Designing a nanobody against FliT

The target is the flagella biosynthesis regulatory protein FliT from Enterobacterales: MDIMAAYEQVLKLSEQMLTLAKNQQWDQLIEMEMDYLKSVEIITKMIKPTEGELIIQQQLTNMLKKILENENETRNLLRARLDKLAVLIRQTEQEQRVQNSYGQFSEHSYYPDLNLK

The starting nanobody, numbered sequentially along its chain, is: DVQLQASGGGSVQAGGSLRLSCVASQNISSAVSVGWYRQVPGSQRERVALIILGETDYAGSVEGRFTISRDNAKNSIYLQMNNLKPEDSAVYYCRASFGGIYWGQGTQVTVSS

Modelled complex:
């Protein structure tokens, strides 16, 4: 696969991931992220064209900018989801009256399940 | 709506071979990734083989024995499994990315003795 086609496929993945995040389809987002990470690994190893092909270099740069913009927006949506989950956890604890023993160690250092419903 | 139909499973003695097939309801040339996964009851699904960006990736336990391929004209994905071992017994699922993630229904592979 040539480098242009590879970058186009990674751009397509990033757009699909953003769409999944906007639609709150968190399970599918997690599954697609595995493909995305592998695809990014592949394109980072590809040989980039030399300065003698400025049009191709500019097209690759433009696609990379779009990929990074999509990744950033997807990350922001995911962060907003995690913030909502944190609020819901605190509200649940308040509604059950504070039985405040051991609360400071109630979670591990890994992310909670993203599908809270 | 994309459907994947997996077939070609069965029972075989250790050292034998099987070829799995997966037919897609849409043109697989537009898929970003295609692959095979397997699951033993009580375990998580594990990736066996993947084609993504024209590159193949295999689980270490099957490398050298299994070969993934695709035929865009037949909308099909294949897994050639050689030198099968009892540890390869599982339900095998094909998977493809077509603007979302789609799974086949699975086909049972059983390797005896």
């Amino acid at each position: 696969m040539d480098i242009m086609a590879a970058y186009e496929q990674v751009l397509k993945l990033s757009e699909q991931m953003l769409t999944l995040a906007k639609n709150q389809q968190w399970d599918q987002l997690i599954e697609m992220e595995m493909d995305y990470l592998k695809s990014v690994e592949i394109i980072t190893k590809m040989i980039k064209p030399t300065e003698g092909e400025l049009i191709i270099q500019q097209q690759l740069t433009n696609m990379l900018k779009k990929i990074l913009e999509n990744e950033n927006e997807t990350r922001n949506l995911l962060r907003a989801r995690l913030d909502k989950l944190a609020v819901l956890i605190r509200q649940t604890e308040q509604e059950q009256r504070v039985q405040n023993s051991y609360g400071q160690f109630s979670e591990h250092s890994y992310y909670p399940d993203l599908n809270l419903k | 709506d994309v459907q994947l139909q997996a077939s070609g499973g069965g029972s075989v003695q250790a050292g034998g071979s099987l070829r799995l097939s997966c037919v897609a309801s849409q043109n697989i040339s537009s898929a970003v990734s295609v692959g095979w996964y397997r699951q033993v009851p009580g375990s998580q699904r594990e990736r066996v083989a993947l084609i993504i960006l024209g590159e193949t990736d295999y689980a270490g336990s099957v490398e050298g024995r299994f070969t993934i391929s695709r035929d865009n004209a037949k909308n099909s994905i294949y897994l050639q499994m050689n030198n099968l071992k009892p540890e390869d017994s599982a339900v095998y699922y094909c998977r493809a990315s077509f603007g979302g993630i789609y799974w086949g229904q699975g086909t049972q592979v059983t390797v005896s003795s």

Every structure here, and every gain, loss or lack of change, is a computational estimate rather than a measurement.

What happens if the nanobody takes Gly54Ala and Asp57His in CDR2 and Gly100Asp in CDR3? Prediction: the candidate ranks far lower, with no reliable placement on the target. Asp57 forms a salt bridge with FliT's Lys38, which histidine would struggle to replace, while both glycines only graze the target. The lost charge is a suspect, but the substitutions cannot be separated.

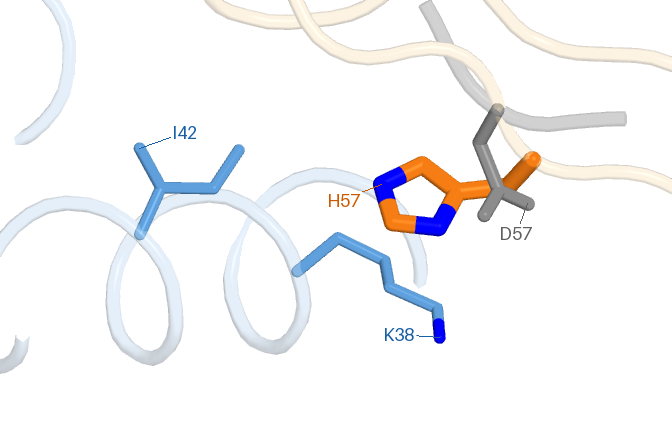
Asp57His is shown near FliT's Lys38 and Ile42, with the old side chain gray, the new one orange and target residues blue. Each close-up shows one of several predicted models, with close polar atoms joined by dashes; the description keeps to bonds found in a majority of the models.

How does the starting design respond to Leu53Ala in CDR2 and Gly99Leu in CDR3? Prediction: the modelled interface deteriorates. Leu53 nestles among target Met1, Gln9, Ser39 and Ile42, whereas alanine retains only Ile42 and adds a backbone hydrogen bond to Gln9. Leu99 reaches target Gln16 and Thr19, and the binder's Phe98 gains a backbone hydrogen bond to Gln16, apparently too little compensation.

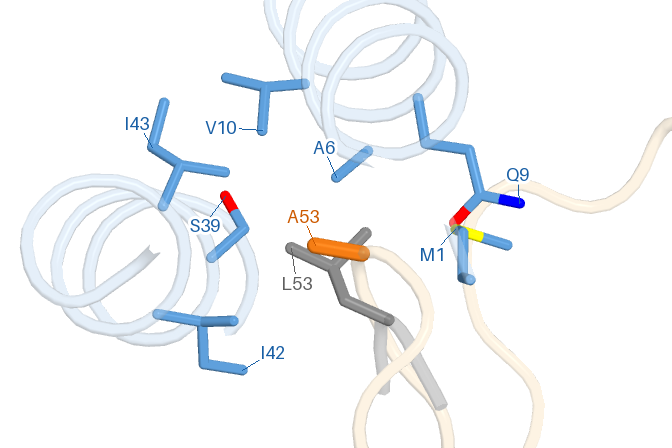
Leu53Ala is shown with FliT's Met1, Gln9, Ser39 and Ile42.

What about Ser30Ile in CDR1, Ile52Thr and Arg95Pro in CDR3? Prediction: binding is much less likely, by the model, which cannot settle on an arrangement. Originally, Ser30's backbone bonds to target Lys12, Ile52 rests against Asp35 and Ser39, and Arg95 engages both Glu31's backbone and Asp35's charge. Proline can supply neither of arginine's interactions, a plausible cause.

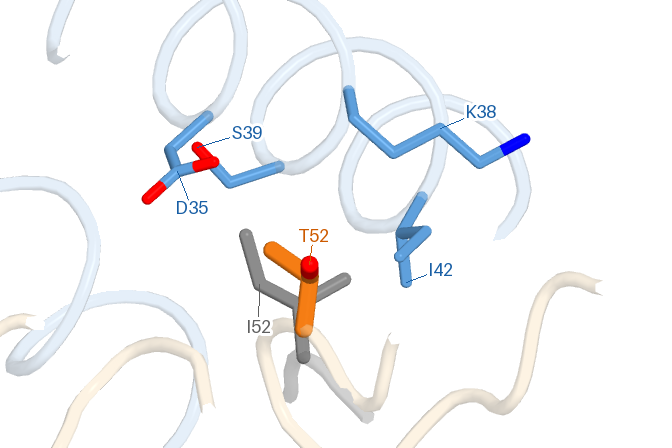
Ile52Thr is overlaid on the earlier pose, near FliT's Asp35 and Ser39.

Suppose we combine Ser30Ala, Ser33Lys and Gly99Glu? Prediction: this ranks far below the incumbent, still the starting design, and docks uncertainly. Ser33, in CDR1, hydrogen-bonds to target Asp35. Lysine offers a complementary charge but may be too long, though the other substitutions could equally be responsible.

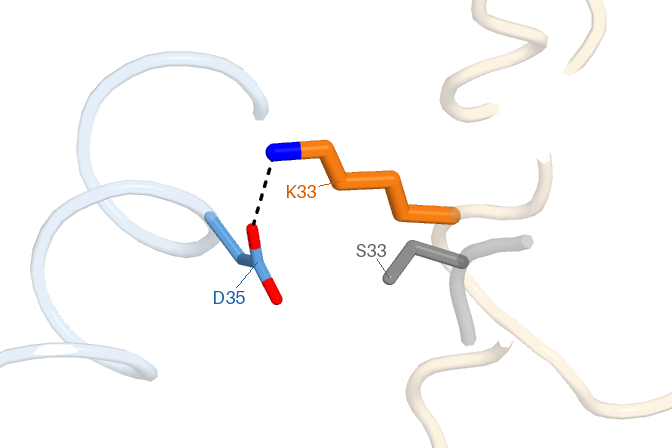
Ser33Lys is shown beside FliT's Asp35.

What do Glu55Met in CDR2 and Ile101Leu in CDR3 do? Prediction: the modelled interface deteriorates sharply, leaving no dependable pose. Glu55 lies against target Ile42, and Ile101 against Glu31 and Met32. Both replacements could make such contacts, so the contacts leave this unexplained.

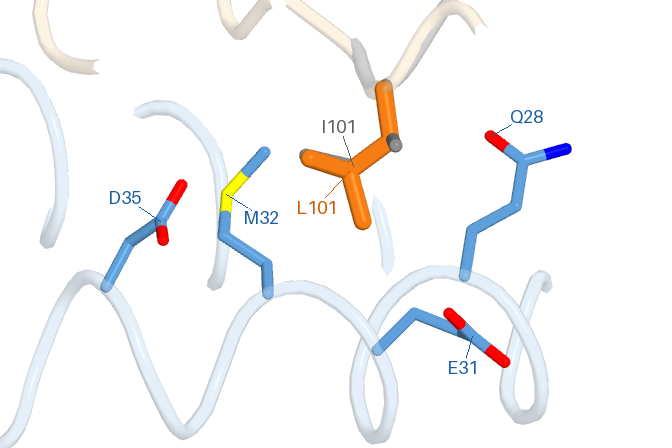
Ile101Leu is shown with FliT's Gln28, Glu31, Met32 and Asp35.

What does Ser97Met do alone in CDR3? Prediction: the candidate is expected to bind more tightly and becomes the incumbent. Serine hardly reaches the target, while methionine settles against its Leu13, Met32 and Asp35, probably filling a partly hydrophobic gap. The gain comes despite losing the hydrogen bonds from binder Ser30 to target Lys12 and from binder Arg95 to Glu31's backbone.

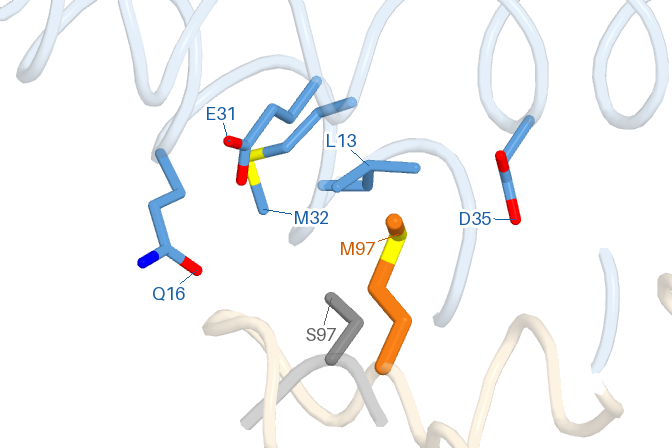
Ser97Met is shown with FliT's Leu13, Met32 and Asp35.

With Met97 in place, how do Ile52Leu, Leu53Ser and Glu55Arg fare? Prediction: they rank much lower, without a trustworthy complex. All three original residues touch target Ile42. Serine removes hydrophobic bulk and arginine reverses a charge, and either might unsettle CDR2.

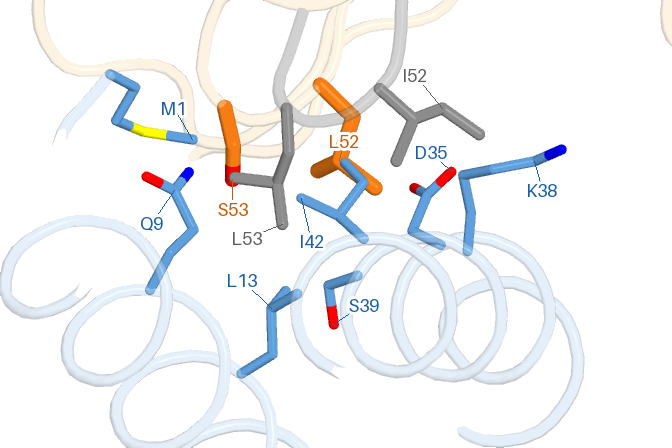
Ile52Leu and Leu53Ser are shown near FliT's Met1, Gln9, Ser39 and Ile42.

And Ser30Arg by itself? Prediction: the ranking is essentially unchanged, so serine stays. Both residues hydrogen-bond to target Gln9 through their backbone, which presumably makes the side chain unimportant.

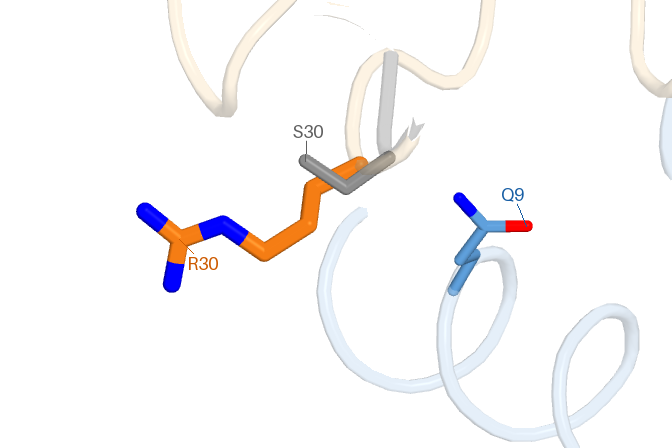
Ser30Arg is shown beside FliT's Gln9.

What follows from Glu55Leu with Asp57Ser? Prediction: the candidate is far less likely to bind, by the model, and its position is unresolved. Leucine could suit target Ile42, but serine cannot keep the salt bridge to Lys38. CDR2 also loses two negative charges near that lysine, which may matter.

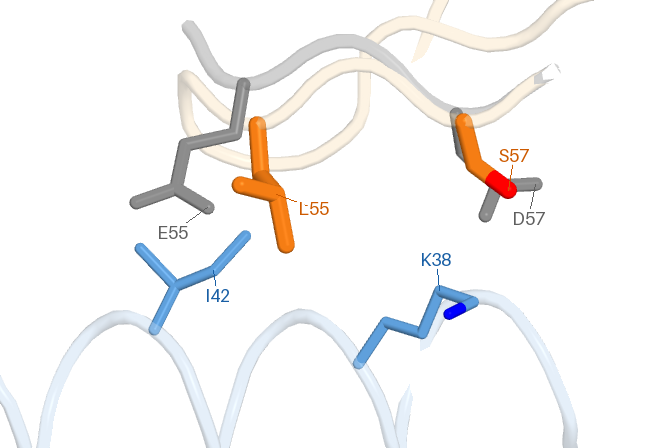
Glu55Leu and Asp57Ser are overlaid on the earlier pose, near FliT's Lys38 and Ile42.

How about Val32Ile, Met97Asn and Gly100Arg together? Prediction: the modelled interface improves, and all three carry forward. Ile32 touches target Gln9 and Leu13 as valine does. Asn97 trades methionine's packing for a hydrogen bond to Asp35, and Arg100 extends to Gln28. The binder's Leu50 now meets target Lys38, though its Arg47 also approaches that like charge. No single substitution can claim the gain.

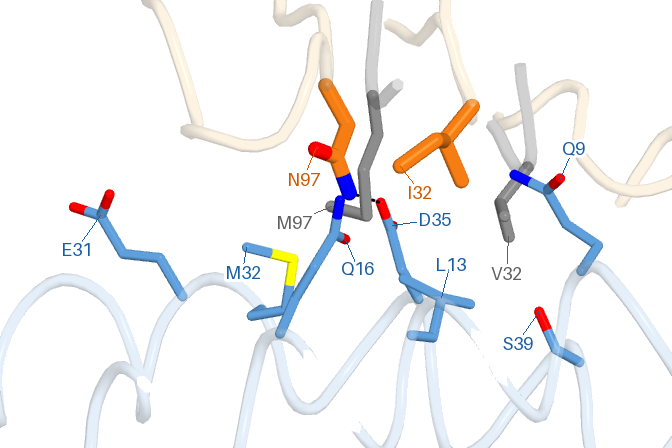
Val32Ile and Met97Asn are shown with FliT's Gln9, Leu13, Met32 and Asp35.

What comes of Gly54Trp, Glu55Trp and Ile101Leu? Prediction: the ranking drops steeply, and no convincing pose emerges. Gly54 only brushes target Met1 and Glu55 meets Ile42, so adjacent tryptophans may overcrowd the loop. Ile101, which now bonds through its backbone to target Gln28, is altered too.

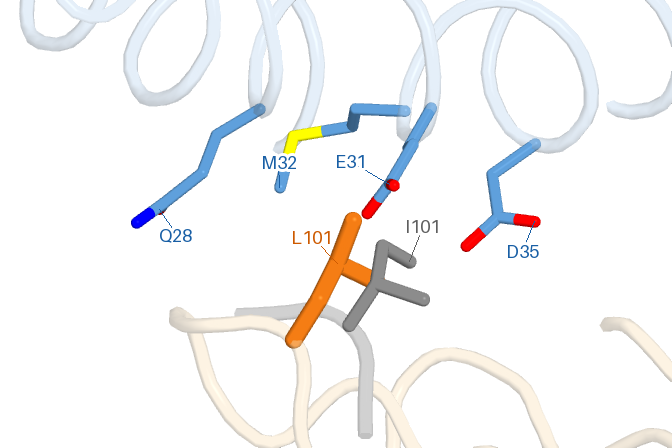
Ile101Leu is shown with FliT's Gln28, Glu31 and Met32.

What if Ile32Val accompanies Glu55Leu? Prediction: binding is expected to be much weaker, with the docking uncertain. Valine has already served against target Gln9 and Leu13 in earlier incumbents, so suspicion falls on position 55. Its contact with target Ile42 does not explain why glutamate would be preferred.

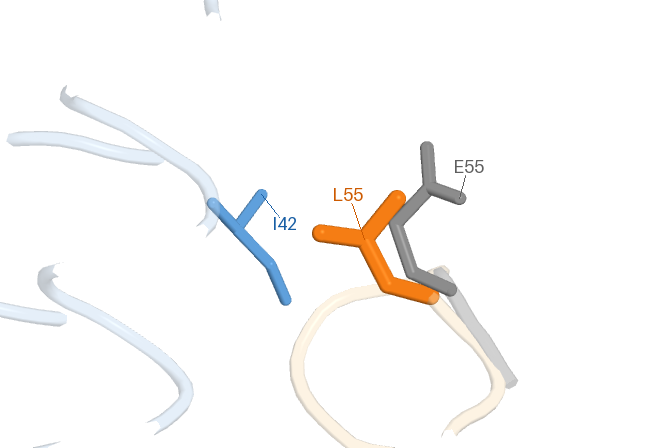
Glu55Leu is overlaid on the earlier pose, beside FliT's Ile42.

Where do Ser33Thr and Asn97Asp leave us? Prediction: far lower in the ranking. Thr33 preserves the hydrogen bond to target Asp35, but Asp97 loses its own and only skims Leu13, Gln16 and Met32. Repulsion between the two aspartates is a reasonable inference.

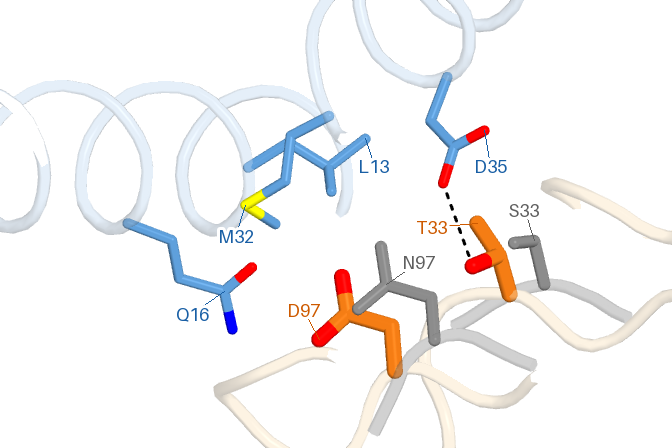
Ser33Thr and Asn97Asp are shown with FliT's Leu13, Gln16, Met32 and Asp35.

What is the effect of Leu53Asp with Asn97Gly? Prediction: the modelled interface deteriorates badly, and the binder finds no definite seat. Aspartate puts a charge where leucine fits among target Met1, Ala6, Gln9, Ser39 and Ile42, a probable mismatch. Glycine meanwhile removes the side chain that bonds to Asp35.

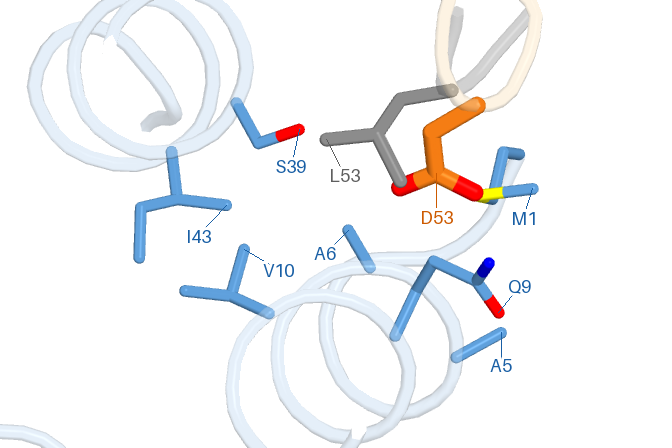
Leu53Asp is overlaid on the earlier pose, near FliT's Met1, Ala6, Gln9 and Ser39.

What does Ser33Gly do alone? Prediction: the candidate is expected to bind more weakly. The hydrogen bond to target Asp35 disappears and glycine makes no lasting contact. This isolated change suggests that the serine hydroxyl contributes, although added flexibility may also cost something.

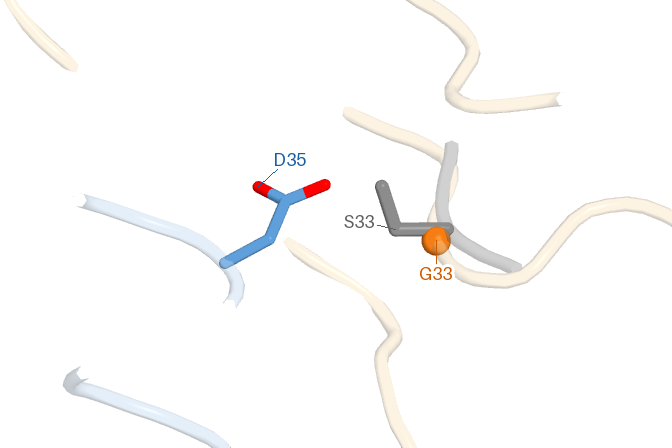
Ser33Gly is shown beside FliT's Asp35.

How do Glu55Lys, Asp57Glu and Arg95His fare? Prediction: they rank far lower, with no credible placement. Glu57 keeps the charge that pairs with target Lys38. However, Lys55 brings a positive charge beside Ile42, and the shorter, mostly neutral His95 is unlikely to reproduce arginine's salt bridge with Asp35.

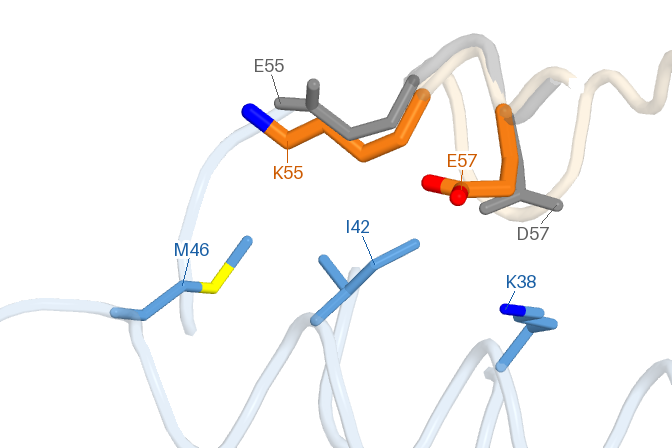
Glu55Lys and Asp57Glu are overlaid on the earlier pose, near FliT's Lys38 and Ile42.

What about Asp57Asn, Arg95Lys and Asn97Ser? Prediction: binding becomes much less likely, by the model. Asn57 still touches target Lys38 but loses the salt bridge. Lys95 keeps its bridge to Asp35 but drops the bond to Glu31's backbone, and Ser97 no longer bonds to Asp35. These conservative changes each remove a polar interaction, and the losses probably accumulate.

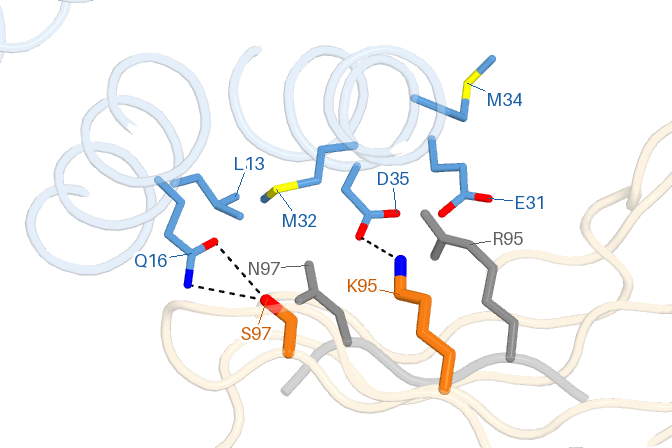
Arg95Lys and Asn97Ser are shown with FliT's Gln16, Glu31 and Asp35.

Suppose we try Ile52Leu, Leu53Val and Asn97Arg? Prediction: the candidate ranks much lower, and its pose is doubtful. Leu52 reshapes a contact with target Asp35, and valine shortens the side chain that reaches Met1 and Ile42. Arginine could pair with Asp35 but may crowd the neighbouring binder Arg95. Which matters most is unclear.

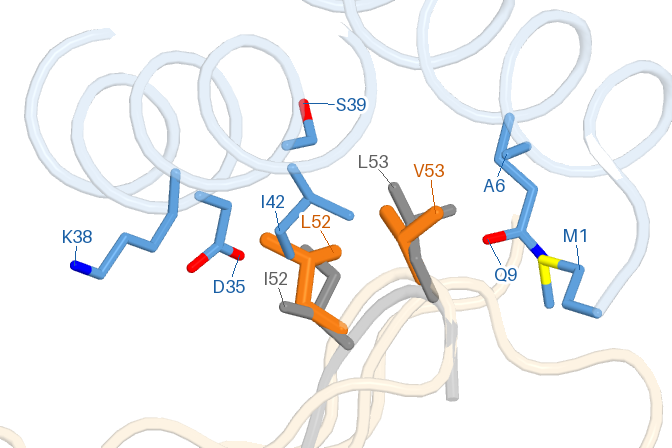
Ile52Leu and Leu53Val are shown with FliT's Met1, Gln9, Asp35 and Ile42.

What results from Ile32Ser with Asp57Glu? Prediction: the modelled interface improves, and both are kept. Ser32 largely withdraws from target Gln9 and Leu13, while Glu57 retains the Lys38 salt bridge and remains near the like-charged Glu41. Elsewhere, binder Arg95 gains a salt bridge to Glu31, Tyr37 meets Met34 and Asn97 meets Met32, although Ile101 leaves Met32 and Trp103 loses its hydrogen bond to Glu31. A small reseating may explain the gain, which cannot be assigned to either substitution.

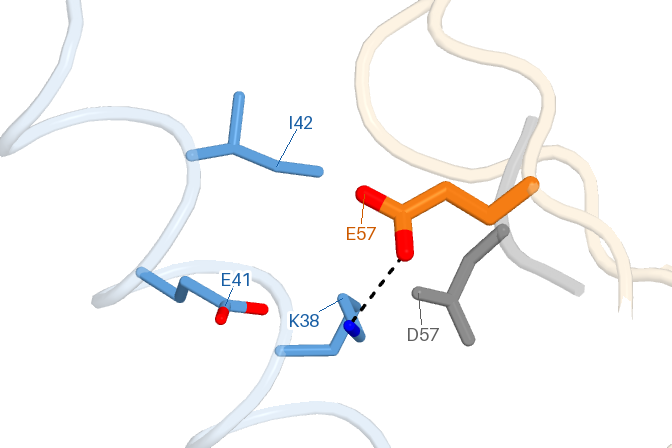
Asp57Glu is shown with FliT's Lys38, Glu41 and Ile42.

This candidate is the best overall, ranking far above the start with a confidently predicted interface. It carries Val32Ser, Asp57Glu, Ser97Asn and Gly100Arg: DVQLQASGGGSVQAGGSLRLSCVASQNISSASSVGWYRQVPGSQRERVALIILGETEYAGSVEGRFTISRDNAKNSIYLQMNNLKPEDSAVYYCRANFGRIYWGQGTQVTVSS

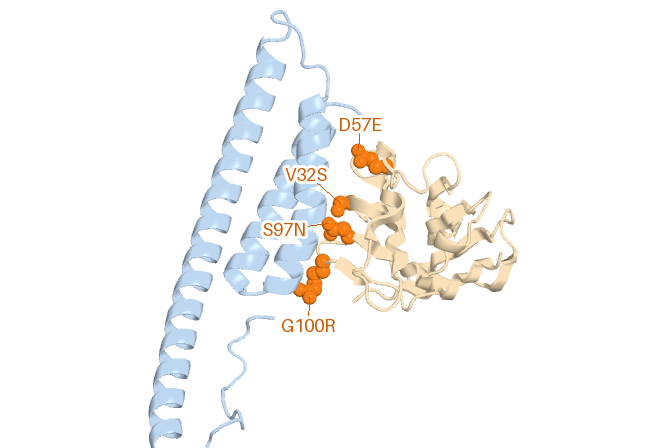
The final complex shows FliT in pale blue and the nanobody in pale orange, with side chains that differ from the start as orange spheres.

So what does FliT want from a binder? The predictions favor hydrogen-bond donors and positive charge around its Glu31 and Asp35, supplied by the nanobody's Ser33, Arg95 and Asn97. Methionine at 97 also improves on serine, apparently through packing. They favor leucine at binder position 53 for the patch around target Met1, Ala6 and Ile42, and an acidic residue at 57 facing Lys38. The binder's Ile52 against Asp35, Arg100 against Gln28, and Ile101 against Gln28 and Glu31 round out the interface. Binder position 30 tolerates arginine, and 32 need not be hydrophobic.

The predictions argue against removing the hydroxyl at binder position 33, shrinking or charging 53, neutralizing 57, replacing Arg95 or placing an acid at 97. Every candidate that replaces the binder's Glu55 or Ile101 also ranks far lower. Of these warnings, only the one for Ser33 rests on an isolated substitution, so the others remain inferences from combined changes.